# Design review: a minibinder for the sporulation protein SsgA

The starting design was a helical minibinder of 77 residues, set against the sporulation protein SsgA from Embleya. All structures and binding outcomes here are model predictions, and experiments might show something different.

Target sequence: MAQQRRRSTAQDVLGDPEFVTNKSIRDYCNGGRLFCRDGSLELAMAAEELYAVLSQIAPVDALLAGRAGRKRAKDTSKHLIIAAEALKYAAGSMAKAYASFQKNYAAELQAAGVKSKPVKPAFKFEA

Starting binder sequence: SESEEVAAAVERLLDVIKSLLKDNPVFLPPDAGERHEEFAREVRAYVAEAAAMGDAVPPRAVLREAQRRMREFMRSV

Computed backbone of the complex, before any changes:
């Protein structure tokens, strides 16, 4: 259950989208944005913790004390910052996907805001 | 010192939050920037107050409380 729930979390947010209305596109893009944004912040917090913990390791080699010790801690923890930056960019891309949809389909969105079509299309714009 | 390192970590995390808010205008309330500035002031005041109390508040506990507030802030925007 716990292992399957972790894999299901990303699947729950990002997997198996049903793009049937403008609202479903919006909800997917925002849901993915929030997932990535929250992950980015958590990774940044984890990077600070990893740096702090590693900076306090008593080195076997005395030359690795002080500044050298902090450099090793930074060299290691920086990869969590890189991961956090990747998720920041992913969150931005999710938002841009929706912004691009709004821009490229502005006329169709405006038409839906004025009148509903009587026929039920496979994809439907909603006000 | 450990207190100074915590203050520096808090500042780096506040910058992360600011950066996360810059690239998402389509989903953010129009006052998100103002709300971040107010939140940052409140967190900085907390960190400064805790530092002034000396050994009464462990630096690690200060960081954990700041992080809790950051999570709460992010959920609100």
């Amino acid at each position: 259950m716990a292992q399957q729930r972790r894999r299901s979390t990303a699947q729950d947010v990002l997997g198996d989208p049903e793009f049937v209305t403008n609202k479903s596109i919006r909800d997917y893009c925002n849901g993915g944005r929030l997932f990535c944004r929250d992950g980015s912040l958590e990774l940044a917090m984890a990077a600070e913790e990893l740096y702090a913990v590693l900076s306090q390791i008593a080195p076997v080699d005395a030359l690795l004390a002080g500044r050298a010790g902090r450099k090793r801690a930074k060299d290691t923890s920086k990869h969590l910052i890189i991961a956090a930056e990747a998720l920041k960019y992913a969150a931005g891309s999710m938002a841009k996907a929706y912004a691009s949809f709004q821009k490229n389909y502005a006329a169709e969105l405006q038409a839906a805001g004025v009148k509903s079509k009587p026929v039920k299309p496979a994809f439907k714009f909603e006000a | 010192s450990e207190s100074e390192e915590v203050a520096a970590a808090v500042e780096r995390l506040l910058d992360v939050i600011k950066s996360l808010l810059k690239d998402n205008p389509v989903f953010l309330p129009p006052d998100a920037g103002e709300r971040h500035e107010e939140f940052a002031r409140e967190v900085r005041a907390y960190v400064a107050e805790a530092a002034a109390m000396g050994d009464a508040v462990p630096p690690r506990a200060v960081l954990r409380e700041a992080q809790r507030r950051m999570r709460e802030f992010m959920r609100s925007v």

The binder met a helical face of the target with helix 1, the loop after it, and helix 3. Its Leu13, Val16, Ile17, Leu20, Met70 and Met74 covered a patch formed by target Leu41, Ala44 and Met45. Nearby, binder Arg12, Arg60 and Arg71 made salt bridges with target Glu48, Glu49 and Glu42, respectively. In the loop, binder Phe27 lay among target Arg26, Cys29, Asn30, Arg33, Ala95 and Tyr98.

Each trial changed the reference, meaning the best design up to that point, and was judged against it.

## Trial 1

Glu2 to Gln, Ser19 to Gln, Asn24 to Tyr and Phe27 to Leu drew a call of much weaker predicted binding. In helix 1, Glu2 had lacked a steady contact and Ser19 had hydrogen-bonded to target Lys88. In the loop, Asn24 and Phe27 had both rested against target Arg33. The variant could not be placed reliably on the target, and no one change could be blamed.

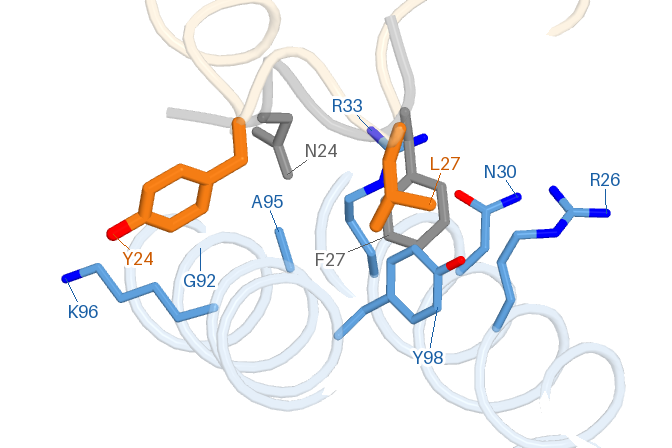
Phe27 to Leu and Asn24 to Tyr near target Arg33, Ala95 and Tyr98, with old side chains gray, new ones orange and target residues blue. These views use one predicted model apiece and draw its polar contacts as dashes; a bond that most other predictions lack is treated as absent in the text.

## Trial 2

Gln67 to Met with Met74 to Phe, both in helix 3, probably made a worse binder. Met67 kept the contact with target Met45 and added Glu49. Phe74, like the methionine, lay against target Arg37 and Leu41 and made a backbone hydrogen bond to Arg37. With nothing lost, the contacts did not explain the decline.

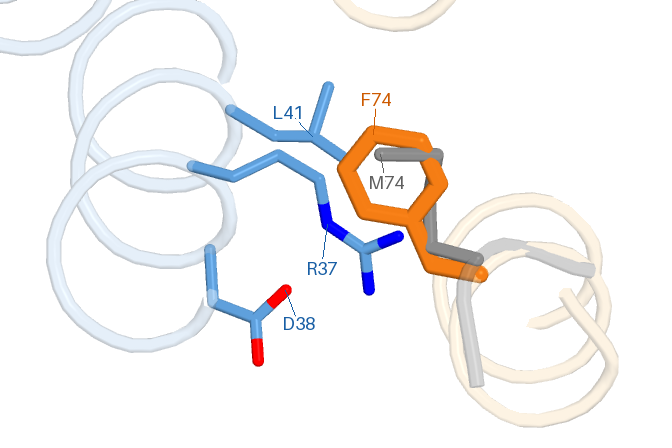
Met74 to Phe beside target Arg37, Asp38 and Leu41.

## Trial 3

Pro25 to Glu, in the loop, presumably made the binder superior to the reference. Neither side chain touched the target steadily, but their neighbors shifted: binder Asp23 gained a salt bridge with target Lys96, and Asn24 a hydrogen bond to target Arg33. Helix 1 gave up some contact with target Ser40, Leu41 and Lys88. Removing proline's backbone constraint may have let the loop settle better. This design became the reference.

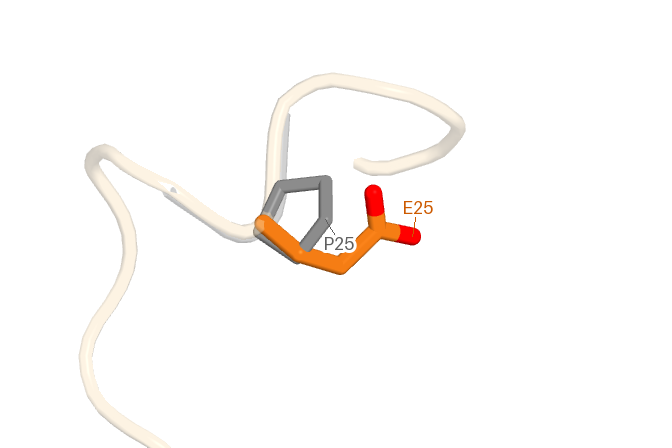
Pro25 to Glu, with no target residue near enough to be drawn.

## Trial 4

Arg12 to Asn, Asn24 to Trp, Val26 to Ile and Phe27 to Ser probably left the binder holding the target far less tightly. No dependable binding arrangement emerged. The set removed the helix 1 charge that had paired with target Glu48, and replaced loop side chains that had met target Arg33, Ala95 and Tyr98. Their separate effects could not be read.

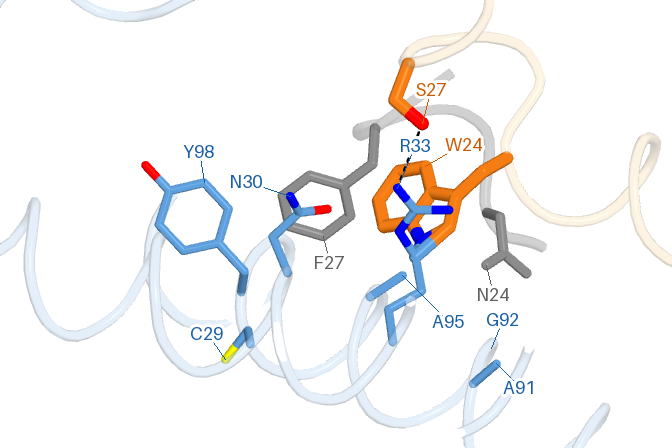
Phe27 to Ser and Asn24 to Trp near target Asn30, Arg33, Ala95 and Tyr98.

## Trial 5

Once Val26 to Glu in the loop and Gln67 to Met in helix 3 were made, the predicted interaction was undermined. Glu26 kept valine's contact with target Tyr98 and hydrogen-bonded to Gln102, but left Ala95 and Ala99. Met67 lay against target Met45 and Glu49. Binder Asp23 also lost its salt bridge to target Lys96, so the new polar contacts may not have repaid the losses.

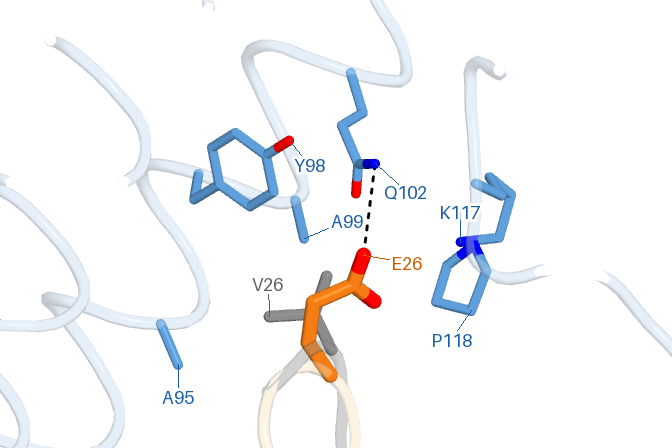
Val26 to Glu near target Ala95, Tyr98, Ala99 and Gln102.

## Trial 6

After Asp55 to Pro, Gln67 to Arg, Met70 to Leu and Met74 to Phe, the predicted affinity was much lower. Position 55, in the loop before helix 3, stayed clear of the target. Within helix 3, Arg67 added a salt bridge to target Glu49, Leu70 still met Met45, and Phe74 still met Arg37 and Leu41. These contacts gave no reason for so large a drop.

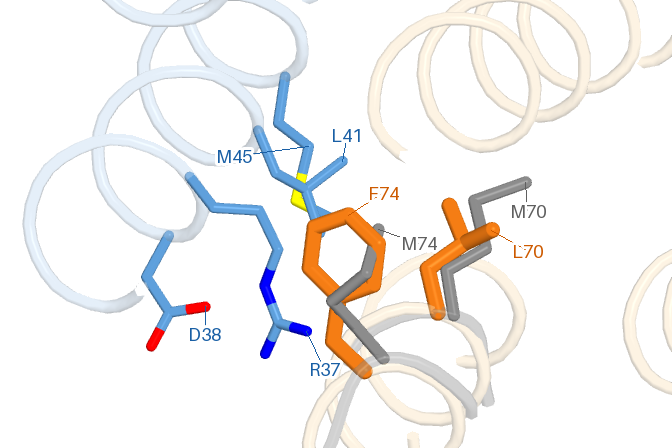
Met74 to Phe and Met70 to Leu beside target Arg37, Leu41 and Met45.

## Trial 7

For Leu13 to Val in helix 1 with Arg75 to Tyr in helix 3, the predicted call was worse. Leucine had spanned target Ala44, Met45 and Glu48, whereas valine reached only Met45. Tyr75 rested on target Asp38, where arginine had just grazed Arg37, and the salt bridge from binder Asp23 to target Lys96 disappeared. Valine's shorter reach was a plausible cause, though it was not tested alone.

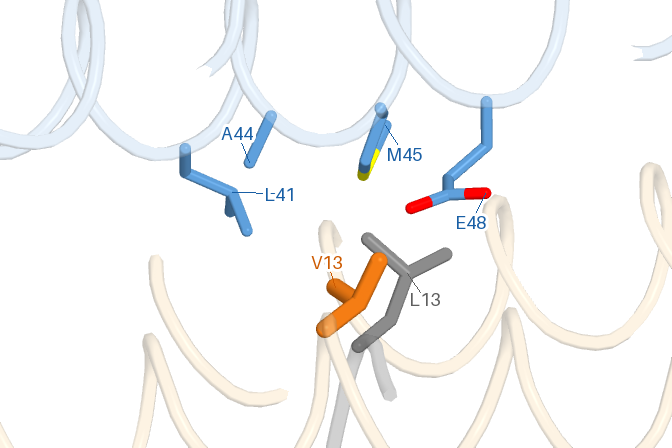
Leu13 to Val facing target Leu41, Ala44, Met45 and Glu48.

## Trial 8

Asn24 to Ser in the loop with Glu38 to Ala in helix 2 was probably a neutral change. Serine gave up the hydrogen bond to target Arg33 and only brushed Arg33 and Ala95. Binder position 38 had no steady contact either way. The hydrogen bond thus seemed dispensable in this setting, and the reference was kept.

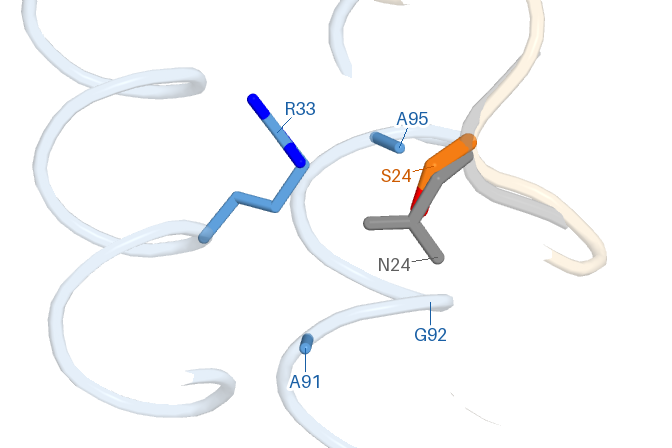
Asn24 to Ser near target Arg33 and Ala95.

## Trial 9

Leu20 to Met in helix 1 and Met74 to Glu in helix 3 presumably made the binder inferior to the reference. Met20 kept target Arg37 and Lys88 but lost Leu41, and binder Val16 came off target Ala44. Glu74 gained a salt bridge with target Arg37 while also approaching the negative Asp38. Thinner nonpolar packing and charge repulsion may each have contributed.

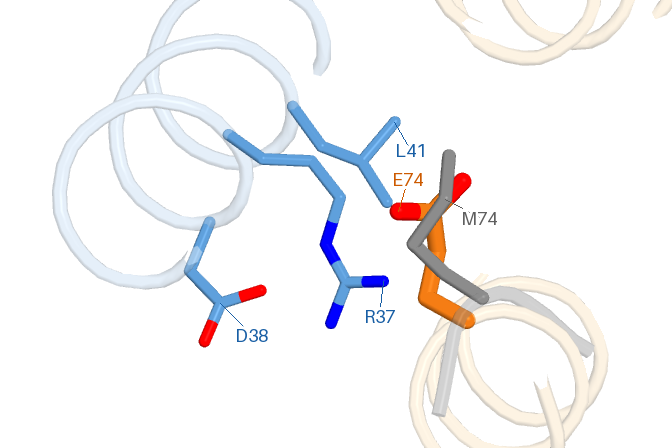
Met74 to Glu beside target Arg37, Asp38 and Leu41.

## Trial 10

Ala9 to Leu, Leu20 to Tyr, Asn24 to His and Met74 to Lys probably left binding far weaker. The model found no convincing placement. Larger side chains had entered helix 1 and the loop opposite target Glu48, Leu41 and Arg33, and helix 3 now carried a positive charge where it had met target Arg37. Crowding or repulsion could have been responsible.

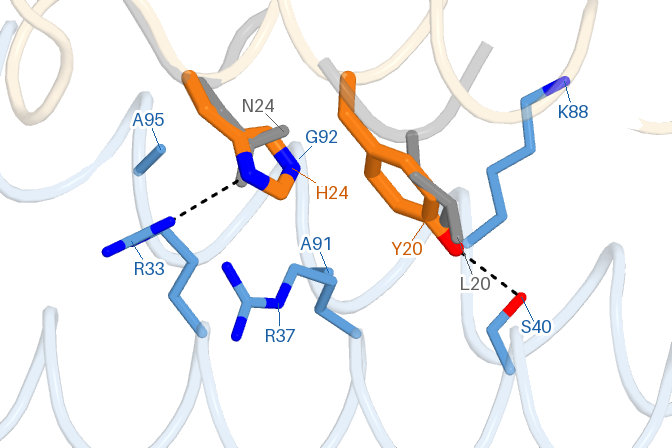
Asn24 to His and Leu20 to Tyr near target Arg33, Arg37, Ser40 and Lys88.

## Trial 11

With Glu11 to Asp in helix 1 and Leu28 to Val in the loop, the predicted interaction was strengthened. Position 11 remained without a steady contact, and position 28 still only skimmed target Arg33. However, binder Asn24 gained contact with target Ala95, and Phe27 with target Arg26, suggesting an indirect adjustment of the loop. Both changes were carried forward.

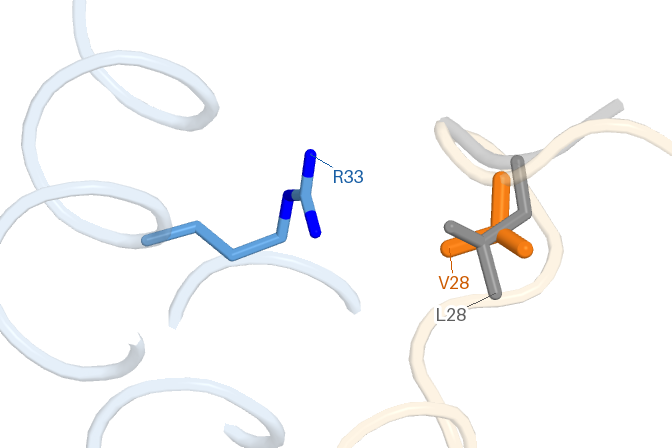
Leu28 to Val near target Arg33.

## Trial 12

After Arg12 to Glu in helix 1, the expected affinity was far lower. The salt bridge with target Glu48 gave way to two negative charges close together. Binder Leu13 also lost target Glu48, and Asn24 lost Ala95. Since this change was made alone, it pointed strongly to a charge preference here.

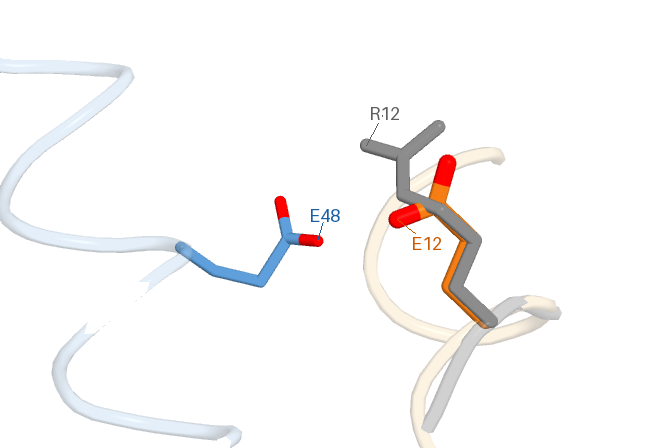
Arg12 to Glu opposite target Glu48.

## Trial 13

Asn24 to Gln, Val26 to Glu, Gln67 to Met and Met74 to Ile drew a call of stronger predicted binding. In the loop, Gln24 kept the hydrogen bond to target Arg33. Glu26 met target Tyr98 and Gln102 and formed a salt bridge with target Arg26, while binder Glu25 settled against target Ala95, Lys96 and Ala99. In helix 3, Met67 and Ile74 kept their predecessors' contacts.

Glu26 and Met67 had fared worse in trial 5, where that salt bridge was absent, so their value apparently depended on the surrounding residues. All four changes entered the reference, with none earning separate credit.

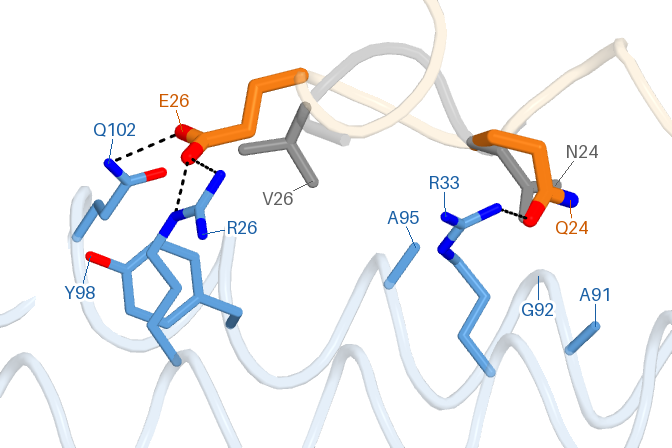
Val26 to Glu and Asn24 to Gln near target Arg26, Arg33, Tyr98 and Gln102.

## Trial 14

Phe27 to Gly, in the loop, probably made a much worse binder. The ring had nestled among target Arg26, Asn30, Arg33, Ala95 and Tyr98, whereas glycine scarcely reached Arg33. Binder Glu25 lost its contacts too. The ring likely both filled this site and steadied the loop, consistent with the poor predictions for the sets containing Leu27 or Ser27.

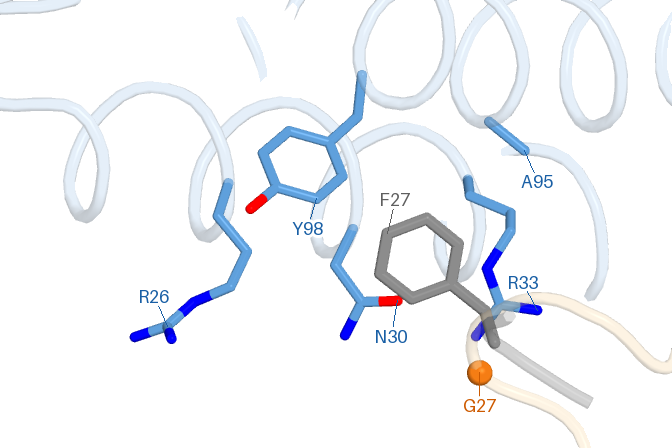
Phe27 to Gly among target Arg26, Asn30, Arg33, Ala95 and Tyr98.

## Trial 15

For binding the target, Arg12 to Phe in helix 1 was presumably inferior to the reference. The ring lay against target Glu48 and Ile81 and removed a positive charge near target Lys74. However, the Glu48 salt bridge was gone, as were binder Glu25's contacts. The decline was milder than with glutamate, suggesting that losing the attraction cost less than turning it into repulsion.

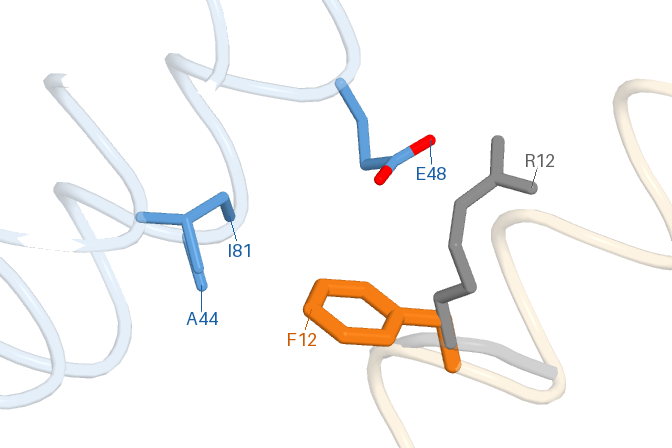
Arg12 to Phe near target Ala44, Glu48 and Ile81.

## Trial 16

Gln24 to Leu, in the loop, probably left the binder attached less tightly. Leucine left target Arg33 for Ala95 and Ala99, and binder Glu25 lost its hold on those alanines and Lys96. Binder Asp23 and Phe27 made new polar contacts with target Arg33. Because serine had dropped the hydrogen bond without evident cost, displacement of Glu25 seemed a likelier explanation than the missing bond alone.

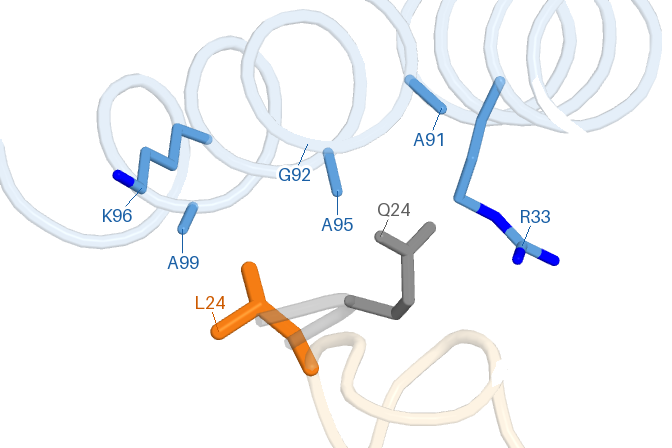
Gln24 to Leu near target Arg33, Ala95, Lys96 and Ala99.

## Trial 17

Once Ala9 to His was made in helix 1, the modelled interaction was weakened. Histidine kept alanine's contact with target Glu48 and added a hydrogen bond to it. The contacts did not account for the result, although space may have been limited here.

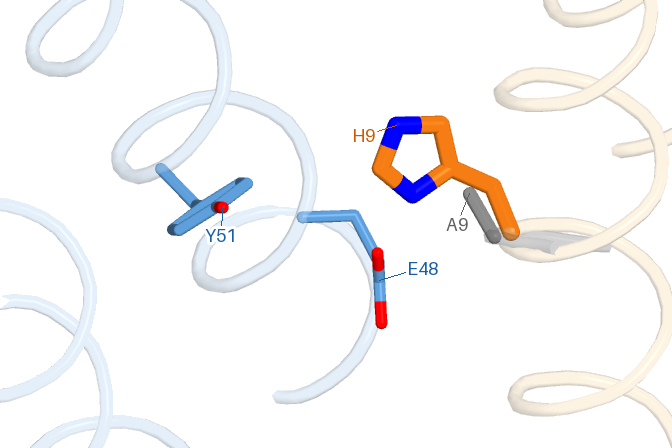
Ala9 to His near target Glu48 and Tyr51.

## Trial 18

After Ile17 to Phe in helix 1, the computed affinity was much lower. Both side chains rested on target Leu41, so the contacts offered no explanation. The rigid ring may have fitted poorly at the interface or disturbed the binder's own packing.

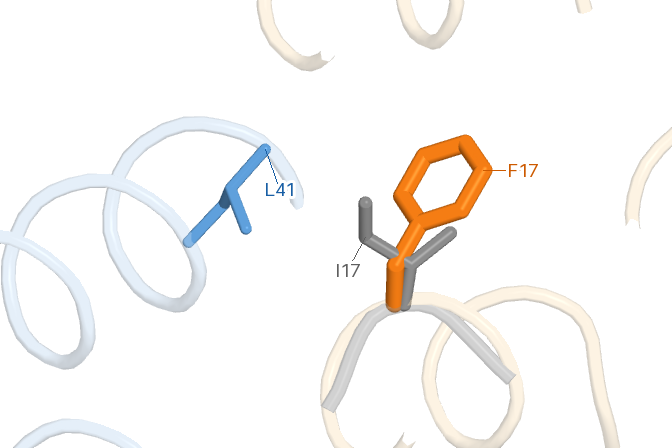
Ile17 to Phe against target Leu41.

## Trial 19

For Arg71 to Tyr in helix 3, the predicted call was worse. Arginine had made a salt bridge with target Glu42 and lain against Met45, while tyrosine merely touched Glu42. The long, charged side chain apparently served both neighbors in a way the ring could not.

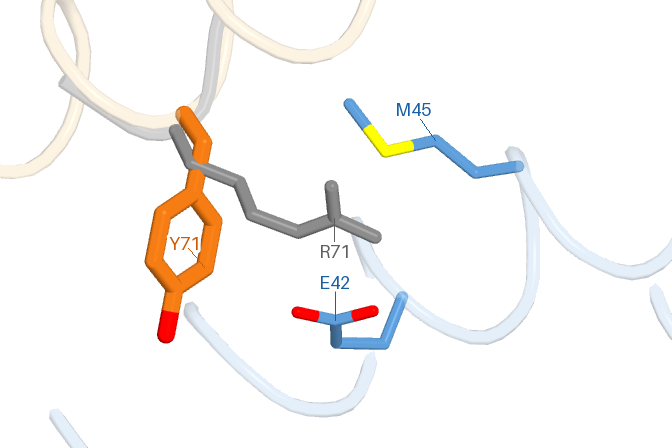
Arg71 to Tyr beside target Glu42 and Met45.

## The final design

The best design came from trial 13. It was predicted to bind far better than the start, with a confidently modelled interface. It carried Glu11 to Asp, Asn24 to Gln, Pro25 to Glu, Val26 to Glu, Leu28 to Val, Gln67 to Met and Met74 to Ile.

Final binder sequence: SESEEVAAAVDRLLDVIKSLLKDQEEFVPPDAGERHEEFAREVRAYVAEAAAMGDAVPPRAVLREAMRRMREFIRSV

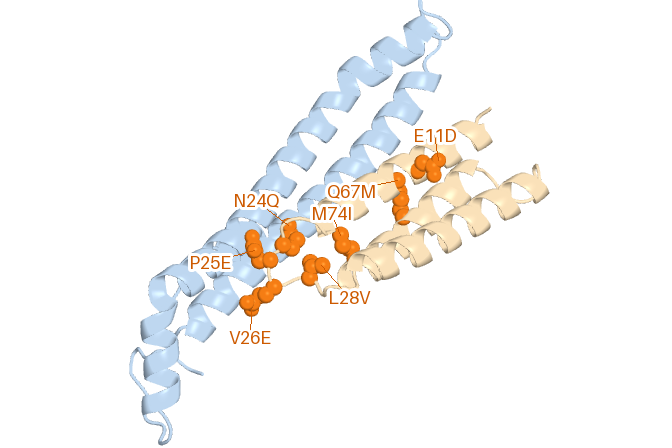
The whole final complex, with the target pale blue, the binder pale orange and side chains that differ from the start as orange spheres.

## What this target wants

The predictions favored aliphatic cover for target Leu41, Ala44 and Met45, supplied by binder Leu13, Val16, Ile17, Leu20, Met67, Met70 and Ile74. Beside that patch, they favored positive side chains, with binder Arg12 facing target Glu48 and Arg71 facing Glu42. Binder Arg60 also paired with target Glu49 but was never varied.

In the loop, they favored an aromatic anchor at binder position 27, between target Arg33 and Tyr98, and glutamate over proline at 25. A modest polar residue suited position 24. Glutamate at 26 belonged to an improved design only when it reached target Arg26, alongside other changes.

The clearest things to avoid were a negative charge at binder position 12, removal of the ring at 27, and phenylalanine at 17. Histidine at 9, leucine at 24 and tyrosine at 71 were also disfavored, as were the combinations that put rings at 24 or 74. An added hydrogen bond or salt bridge did not by itself signal stronger predicted binding.